Side-chain changes in a minibinder against a Sulfolobales methyltransferase family protein

The target is a methyltransferase family protein from Sulfolobales.

Target sequence: MHKHDFRDEFHARLLDPKRKSIEDPEKFIPELLSGNEVVVDMGCGPGYYCPVLEKYSSKLYCVDIDEKALSLAKGRATKDSTVFLNEPATNTSIPSGVVDVVVFSNSFHDMDRESTYKETIRLLKPCGKVIIVDWKKEPTPMGPPLEVRMSRQDYSTIFKDFEIVKEFEPGPYHFGLVMKRKC

Starting binder sequence: MKPNKFLYVSPAYDIDLPLVVLDEKGRIVFMTPEEGLPYEEGLKLFRELRSKPEIKVVNFEEFVQILRRA

Here is the predicted structure of the unmutated complex.
Amino acid sequence: MHKHDFRDEFHARLLDPKRKSIEDPEKFIPELLSGNEVVVDMGCGPGYYCPVLEKYSSKLYCVDIDEKALSLAKGRATKDSTVFLNEPATNTSIPSGVVDVVVFSNSFHDMDRESTYKETIRLLKPCGKVIIVDWKKEPTPMGPPLEVRMSRQDYSTIFKDFEIVKEFEPGPYHFGLVMKRKC
Amino acid sequence: MKPNKFLYVSPAYDIDLPLVVLDEKGRIVFMTPEEGLPYEEGLKLFRELRSKPEIKVVNFEEFVQILRRA
């Protein structure tokens, strides 16, 4: 277990205060949620989005395969109703058809695309939504290498049962998509 | 040739780019310093490692699953 502790530093980087200067969920999440939704933060990491998602949902599930990340995410939650699941995005214990919104904040590219897509469909109510935040597929002064990034077109191709109903700018190096399940 | 080493690049929200390479048994065979490498140095190293036929780039969920083999 001690050789896995290197992940503490990796997850701490995701909570670096400088992140707000390039990606501040408080500036865009409130416009995307009504406060009545059942929301899943899929691949929540150390919980960077958790405080704002908690505030603007009726129920929040935070899902991550890495128990180290979830330990940090729990420290950011303020509501006892928020549920933390140490599970892969490809197969969760959340009941079918109960979710209004699934959020992939810089996370979908870290998952098996086909299996995660199928799980997302299982979770969502008819007409449910997916929110994508990810790095633009172009050179940027920080962020993952271009080689591992996904484009807007990649998301359109993979999320074939959805339509893009809104595009937004989470920051100078990111793009945001709101996709609604065709119903 | 089937890859036998697995390269993960951690997300970077700063000017550093952390890299980790695992073997088939989930043991760390290379890792950048805890603070990461300066971004351009990290990109160069990532591309050098990725070019090796024995190395496969993996996503985070694959990375965690491989780590658990150790």
């Amino acid at each position: 277990m001690h050789k896995h502790d290197f992940r503490d530093e990796f997850h701490a980087r995701l909570l670096d205060p400088k992140r707000k200067s390039i990606e501040d969920p408080e500036k865009f999440i409130p416009e995307l949620l009504s406060g009545n939704e059942v929301v899943v933060d899929m691949g929540c990491g150390p919980g960077y989005y958790c405080p704002v998602l908690e505030k603007y949902s009726s129920k929040l599930y935070c899902v991550d395969i890495d128990e180290k990340a979830l330990s940090l995410a729990k420290g950011r939650a303020t509501k006892d109703s928020t549920v933390f699941l140490n599970e892969p995005a490809t197969n969760t214990s959340i009941p079918s058809g109960v979710v209004d919104v699934v959020v992939f904040s810089n996370s979908f590219h870290d998952m098996d695309r086909e299996s995660t897509y199928k799980e997302t469909i299982r979770l969502l109510k008819p007409c449910g939504k997916v929110i994508i935040v990810d790095w633009k597929k172009e050179p940027t002064p920080m962020g993952p290498p271009l080689e591992v990034r996904m484009s807007r077109q990649d998301y359109s191709t993979i999320f074939k049962d959805f339509e893009i109903v809104k595009e937004f700018e989470p920051g100078p190096y990111h793009f945001g998509l709101v996709m609604k399940r065709k119903c | 040739m089937k890859p036998n080493k697995f390269l993960y690049v951690s997300p970077a929200y700063d000017i550093d780019l952390p890299l980790v390479v695992l073997d088939e048994k989930g043991r760390i065979v290379f890792m950048t310093p805890e603070e990461g490498l300066p971004y351009e140095e990290g990109l160069k190293l990532f591309r050098e490692l990725r070019s090796k036929p024995e190395i496969k780039v993996v996503n985070f969920e694959e990375f965690v699953q491989i780590l658990r083999r150790a």

All structures and effects described here are predicted by a model rather than measured, and real binding may differ.

The starting binder, our first reference, is altered by p.Phe46Trp in helix 1. Its predicted grip on the target stays about as it was. Phenylalanine lies against the target's Pro145 and Glu147, and the larger tryptophan keeps both while reaching Val148. However, binder Val9 loses Val148 and binder Arg47 stops packing against Glu147, so gains and losses may cancel. The change is not kept.

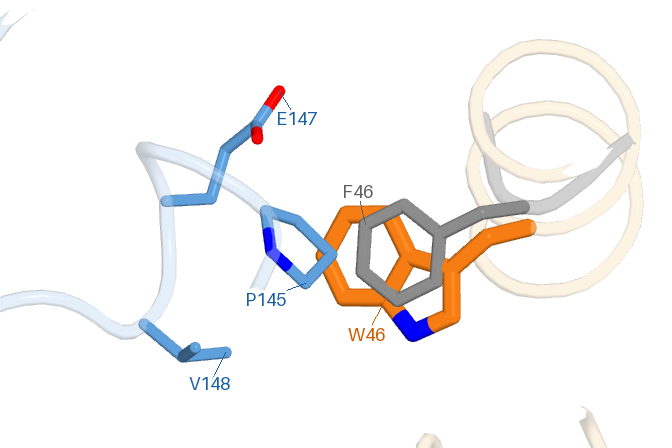
The p.Phe46Trp change, with the old side chain in gray, the new one in orange, and target Pro145, Glu147 and Val148 in blue. Only one of the repeated predictions is pictured each time, with dashes for its possible hydrogen bonds; the text counts only contacts that most of the models share.

The binder is changed by p.Glu61Met in helix 2, with no net effect on modelled binding. Glutamate touches target Ile65, Pro88 and Met111 and hydrogen bonds to the backbone of Ala89. Methionine instead rests against Thr90, Met111 and Asp112, preserving the backbone hydrogen bond to target Asp110. One set of contacts appears to substitute for the other, and the reference retains Glu61.

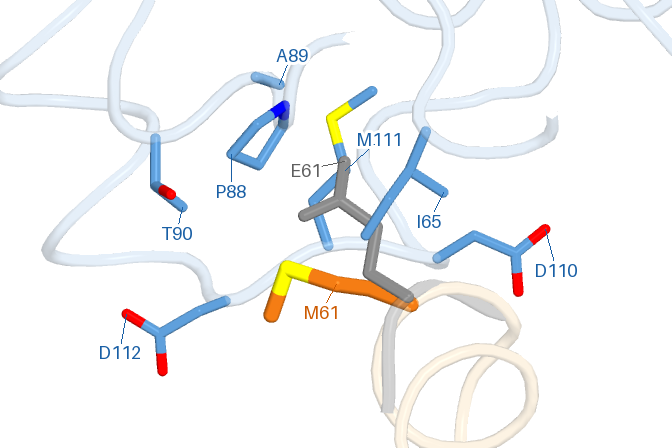
The p.Glu61Met change among target Ile65, Pro88 to Thr90 and Asp110 to Asp112.

With p.Ala70Gln at the binder's C terminus, the computed hold on the target is essentially unchanged. Alanine only grazes target Lys3, and glutamine finds no lasting partner for its amide. The reference stands.

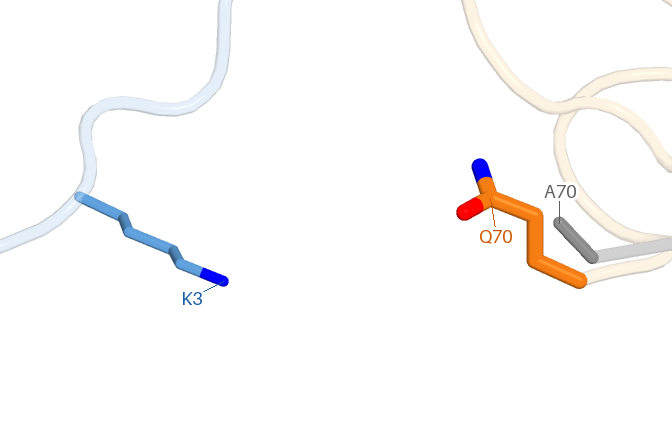
The p.Ala70Gln change with target Lys3.

The next variant carries p.Tyr39Leu in helix 1; binding drops sharply, according to the model. Tyrosine lies along the target loop at Pro141, Met142 and Gly143 and hydrogen bonds to the Gly143 backbone. Leucine has neither the ring nor the hydroxyl, a plausible reason for the loss, although this variant cannot be placed reliably on the target. Tyr39 stays.

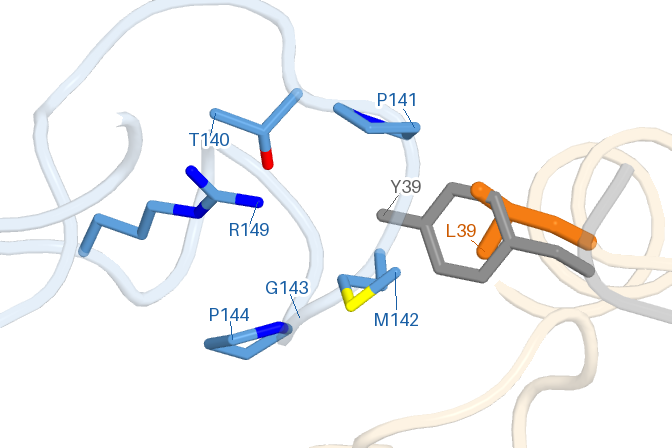
The p.Tyr39Leu change beside target Thr140 to Pro144 and Arg149.

Where p.Asp14Ile in a loop and p.Val20Phe in strand 2 are made together, predicted affinity slips. Isoleucine removes a negative charge near target Asp16 and meets target Arg19 and Ile22, while binder position 20 switches from target Phe10 to Phe6. Nearby, binder Tyr13 loses target Leu14 and takes over the backbone bond to target Gly143 from binder Ala12. This rearrangement may outweigh the relief of repulsion, but the two effects cannot be separated. Neither change is kept.

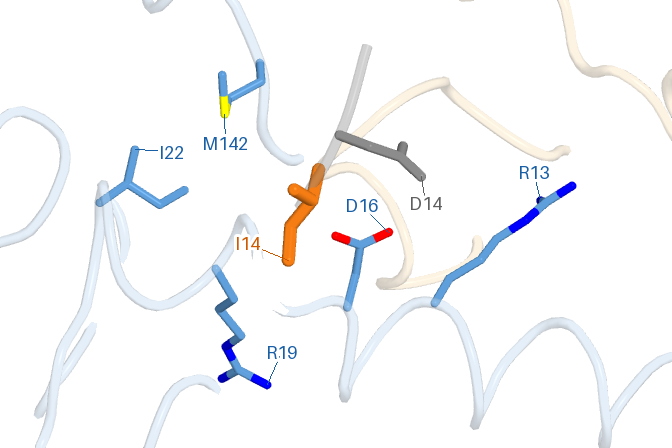
The p.Asp14Ile change with target Arg13, Asp16, Arg19, Ile22 and Met142.

The expected consequence of p.Pro18Leu in strand 2 is strengthened binding. Proline contacts target Arg13, whereas leucine reaches target Phe10. A flexible hydrocarbon side chain suits an aromatic surface, and leucine generally fits a strand better than proline. Either advantage may offset the loss of the salt bridge between binder Asp16 and target Arg13. This variant becomes the reference.

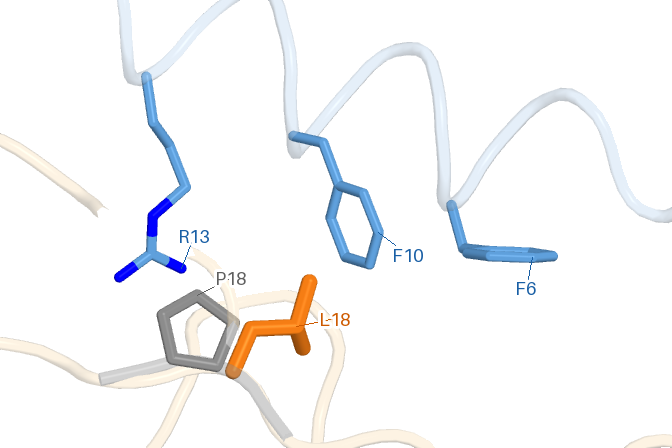
The p.Pro18Leu change with target Phe6, Phe10 and Arg13.

The new reference is altered by p.Glu61Gln, and its modelled grip is thereby loosened. Glutamine keeps the backbone bond to target Asp110 but gives up the bond to Ala89 and the packing against Ile65, Pro88 and Met111. Unlike methionine, it gains nothing in exchange, which may explain why the more conservative substitution is the more costly. Glu61 remains.

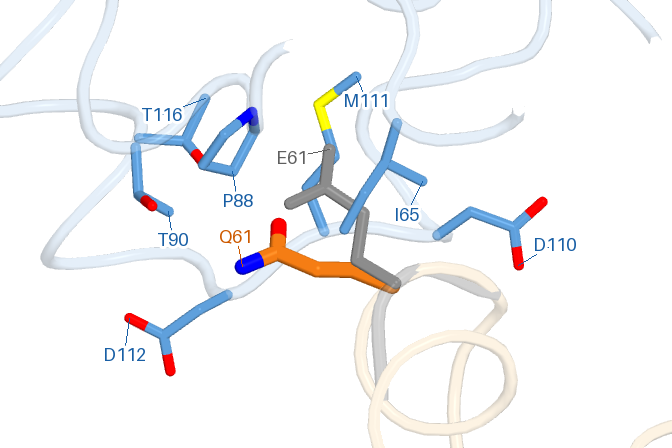
The p.Glu61Gln change near target Ile65, Pro88, Asp110 and Met111.

The binder is changed by p.Tyr39Ser, and severe impairment of binding is predicted to follow. Serine has a hydroxyl but is probably too short to reach the backbone of target Gly143 or to cover Pro141 and Met142 as tyrosine does. No dependable bound arrangement emerges, and the variant is set aside.

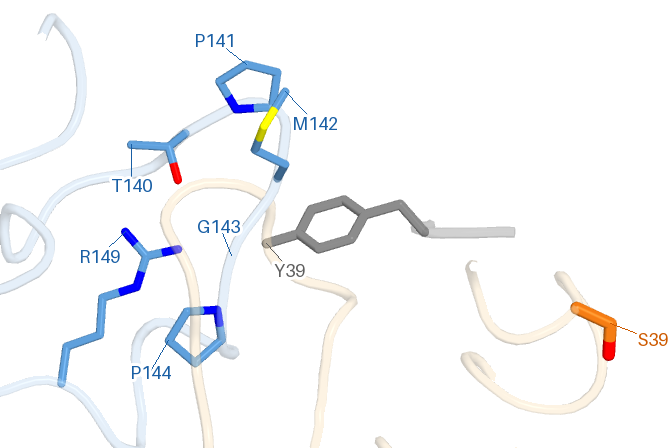
The p.Tyr39Ser variant laid onto the reference pose, with target Thr140 to Pro144 and Arg149.

With p.Gly36Trp in the loop before helix 1, the binder's predicted hold loosens greatly. Glycine only brushes target Arg13, tryptophan makes no stable contact, and neighbouring binder Glu35 loses its backbone hydrogen bond to Arg13. The loop may need glycine's small size or conformational freedom. Gly36 is retained.

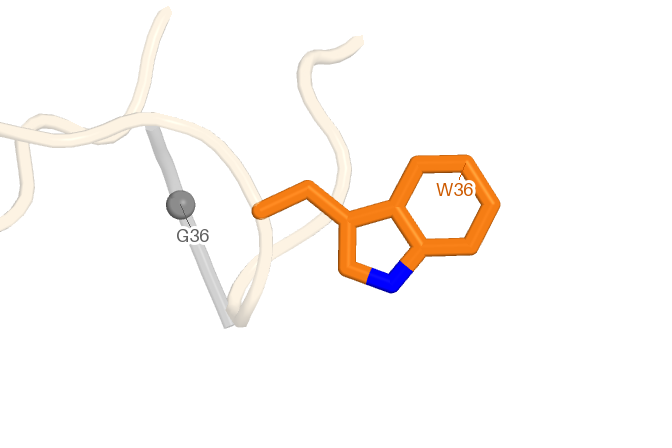
The p.Gly36Trp change, with the old binder laid onto the new pose and no target residue near enough to draw.

Another variant combines p.Tyr8Val in strand 1 with p.Tyr13Asp in the following loop; computed binding falls steeply. Binder Tyr8 touches target Phe10, while valine has no consistent partner. Binder Tyr13 sits against target Leu14, Arg19 and Trp135 and hydrogen bonds to Arg19, Glu23 and Asn106. Aspartate trades all this for packing and a salt bridge with target Arg13. That looks a poor exchange, although the valine may share responsibility. Both tyrosines stay.

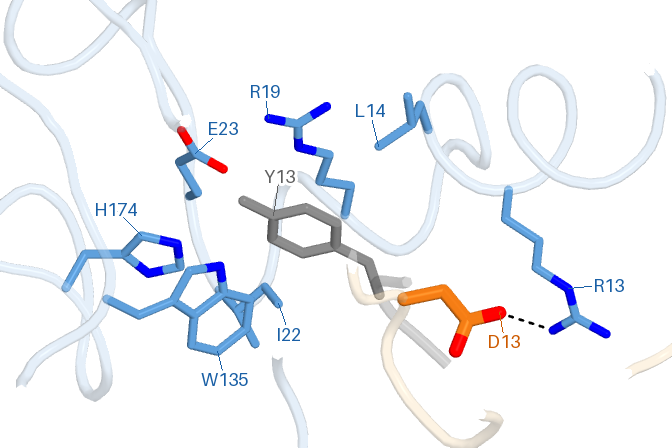
The p.Tyr13Asp change among target Arg13, Leu14, Arg19, Glu23 and Trp135.

Where p.Phe46Met is made, expected affinity declines markedly. Methionine keeps target Pro145 but loses Glu147, and binder Arg47 also stops packing there. Since the tolerated tryptophan has the same effect on Arg47, the likelier cause is the absence of a broad ring spanning both target residues. The reference keeps Phe46.

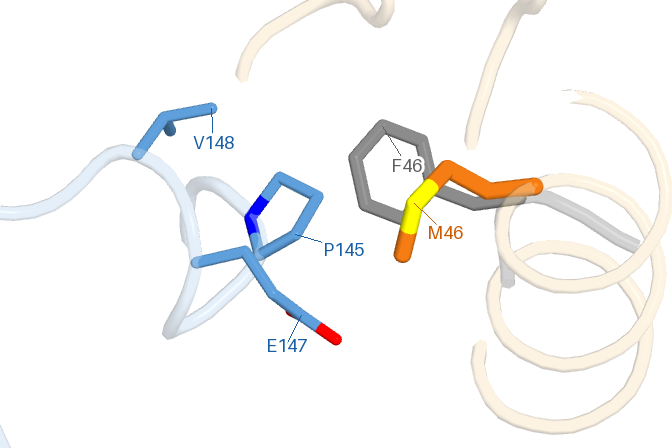
The p.Phe46Met change with target Pro145, Glu147 and Val148.

The predicted consequence of p.Ala70Tyr is greatly weakened binding. Neither residue holds a contact with the target, so local packing does not explain the result. Elsewhere, binder Tyr13 loses its hydrogen bond to target Asn106, binder Gln65 leaves target Ile65, and binder Arg68 loses its salt bridge to target Glu67. The effect may be indirect, and the change is dropped.

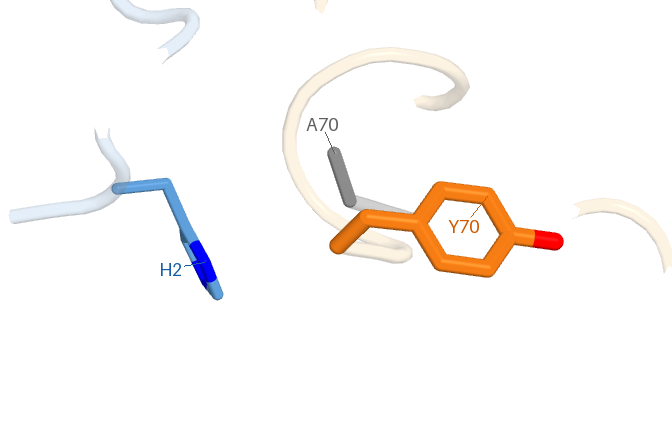
The p.Ala70Tyr change with target His2.

Helix 2 is altered by p.Phe60Ile and p.Phe63Asp, and the binder's computed grip is much loosened. Phe60 contacts target Phe10, His11, Ile65, Asp66 and Asp110, whereas isoleucine merely skims Ile65 and Asp66. Binder position 63 exchanges packing against target Phe6 for a salt bridge with Arg7, and binder Ile28 and Met31 also lose Phe6. A charge may disrupt this hydrophobic cluster, though the pair of changes leaves the cause uncertain. Neither is carried forward.

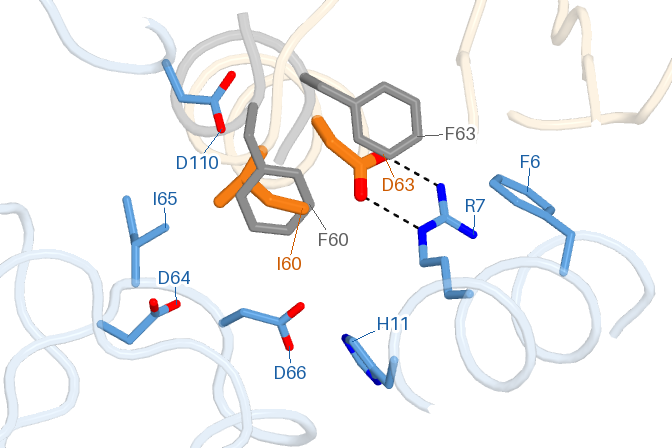
The p.Phe60Ile and p.Phe63Asp changes with target Phe6, Arg7, Ile65, Asp66 and Asp110.

The binder is changed by p.Tyr39Asn, and what follows in the model is a large impairment of binding. As with leucine and serine, the binder's position becomes uncertain. Neither an aliphatic nor a small polar side chain replaces tyrosine, suggesting that target Pro141 to Gly143 favors a ring and a hydrogen bond donor together. The reference is unchanged.

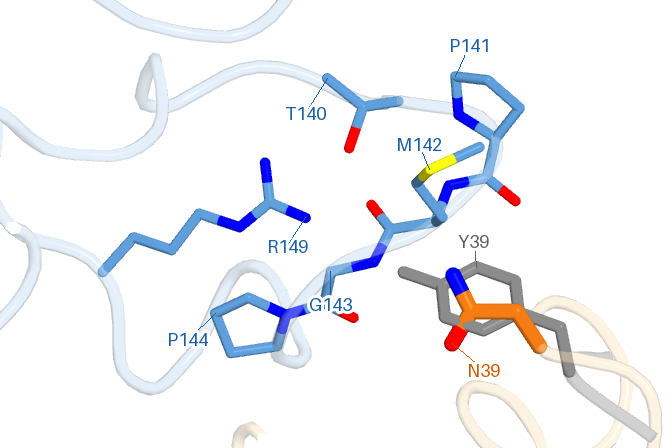
The p.Tyr39Asn variant laid onto the reference pose, with target Thr140 to Pro144 and Arg149.

With p.Ser10Phe in strand 1 and p.Leu67Tyr in helix 2, the predicted hold tightens. Serine touches only target Phe10, while the new phenylalanine meets both that ring and target Phe6. Tyrosine keeps leucine's contacts with target Phe6 and Arg7. Binder Leu18 and Tyr8 both leave target Phe10, the former for Phe6 and the latter for a hydrogen bond to Asp110. Fuller burial of Phe6 may help, but neither change can be credited alone. Both enter the reference.

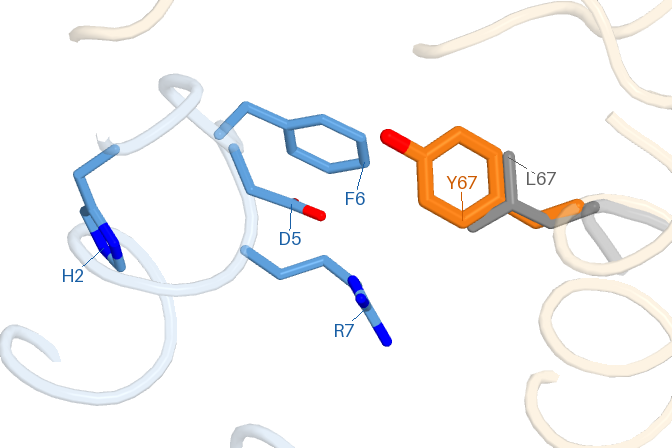
The p.Leu67Tyr change with target His2, Asp5, Phe6 and Arg7.

The next variant introduces p.Ile15Gly in strand 2; binding rises, according to the model. Isoleucine scarcely reaches target Pro141, and glycine has only marginal contact with Pro141 and Met142, so the contacts do not account for the gain. Glycine might ease the backbone beside the binder's Tyr13 loop. This variant becomes the reference.

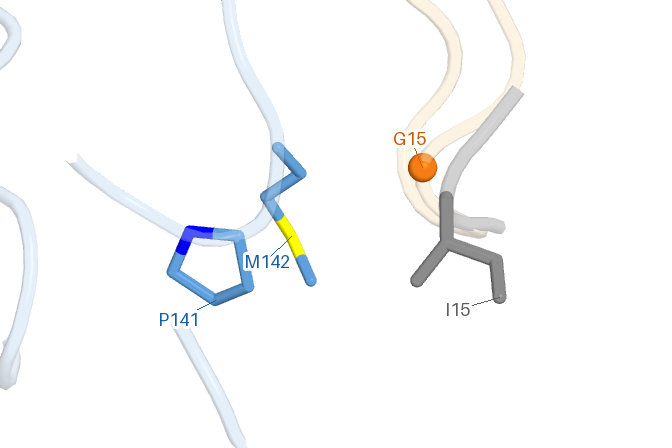
The p.Ile15Gly change with target Pro141 and Met142.

Where p.Phe10Leu and p.Glu61Leu are made, the binder's modelled affinity falls a long way. Leu10 keeps target Phe10 but loses Phe6, as binder Leu18 also parts from Phe6. Binder Leu61 touches only target Ile65, losing Pro88, Met111 and the hydrogen bonds to Ala89 and Asp110. Two patches are thinned at once, and either could contribute. Both changes are discarded.

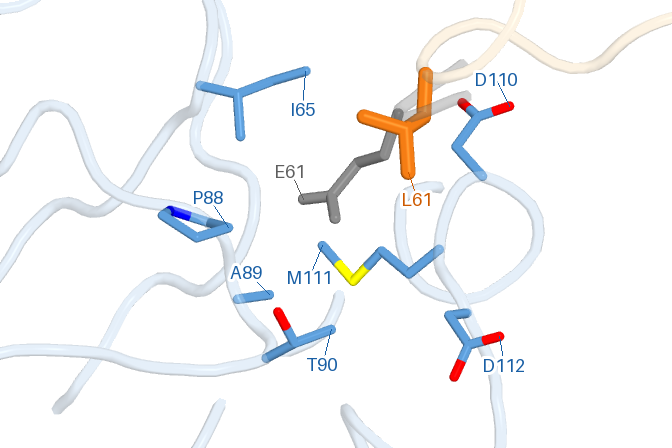
The p.Glu61Leu change among target Ile65, Pro88 to Thr90 and Asp110 to Asp112.

The expected consequence of p.Phe60Lys is roughly preserved binding. Lysine gives up the ring's contact with target Ile65 but keeps the packing against Asp66 and Asp110 and the backbone bonds to Asp110. Its positive charge suits this acidic patch, and a new salt bridge with Asp66 may compensate for the ring. The reference retains Phe60.

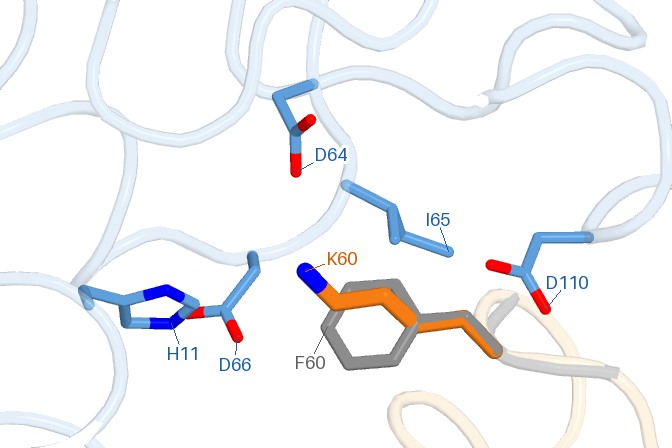
The p.Phe60Lys change with target His11, Asp64, Ile65, Asp66 and Asp110.

The best design overall carries p.Ser10Phe, p.Ile15Gly, p.Pro18Leu and p.Leu67Tyr. It is predicted to bind far better than the starting binder, with a confidently modelled interface.

Final binder sequence: MKPNKFLYVFPAYDGDLLLVVLDEKGRIVFMTPEEGLPYEEGLKLFRELRSKPEIKVVNFEEFVQIYRRA

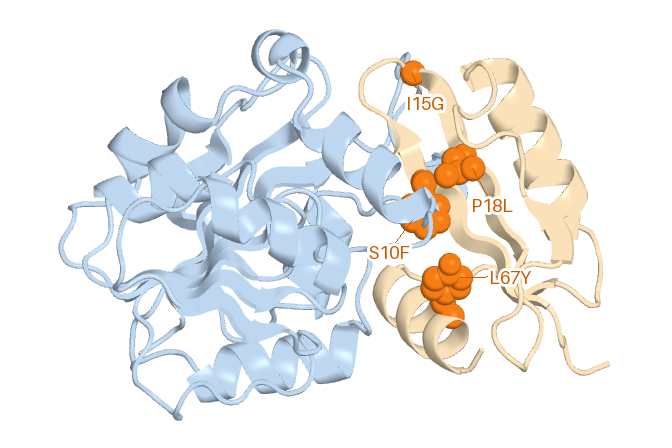
The final complex, with the target in pale blue, the binder in pale orange, and side chains that differ from the start as orange spheres.

Against this target, the predictions favor aromatic binder residues along the target's Pro141 to Glu147 stretch: tyrosine at position 39, and phenylalanine or tryptophan at 46. They also favor a hydrophobic surround for target Phe6, supplied by binder Phe10, Leu18, Val20, Ile28, Met31, Phe63 and Tyr67, and they support keeping binder Tyr13 against target Arg19 and Glu23, though much of this evidence comes from paired changes. Near target Asp110, binder position 60 accepts phenylalanine or lysine, and position 61 accepts glutamate or methionine, both of which keep contact with target Met111. Glycine is preferred at binder positions 15 and 36.

The predictions weigh against removing the rings at binder positions 39 and 46, against glutamine at 61 and, less certainly, against trading aromatic packing for a salt bridge at 13 or 63. They also disfavor tryptophan at 36 and tyrosine at 70, even though those positions hardly touch the target.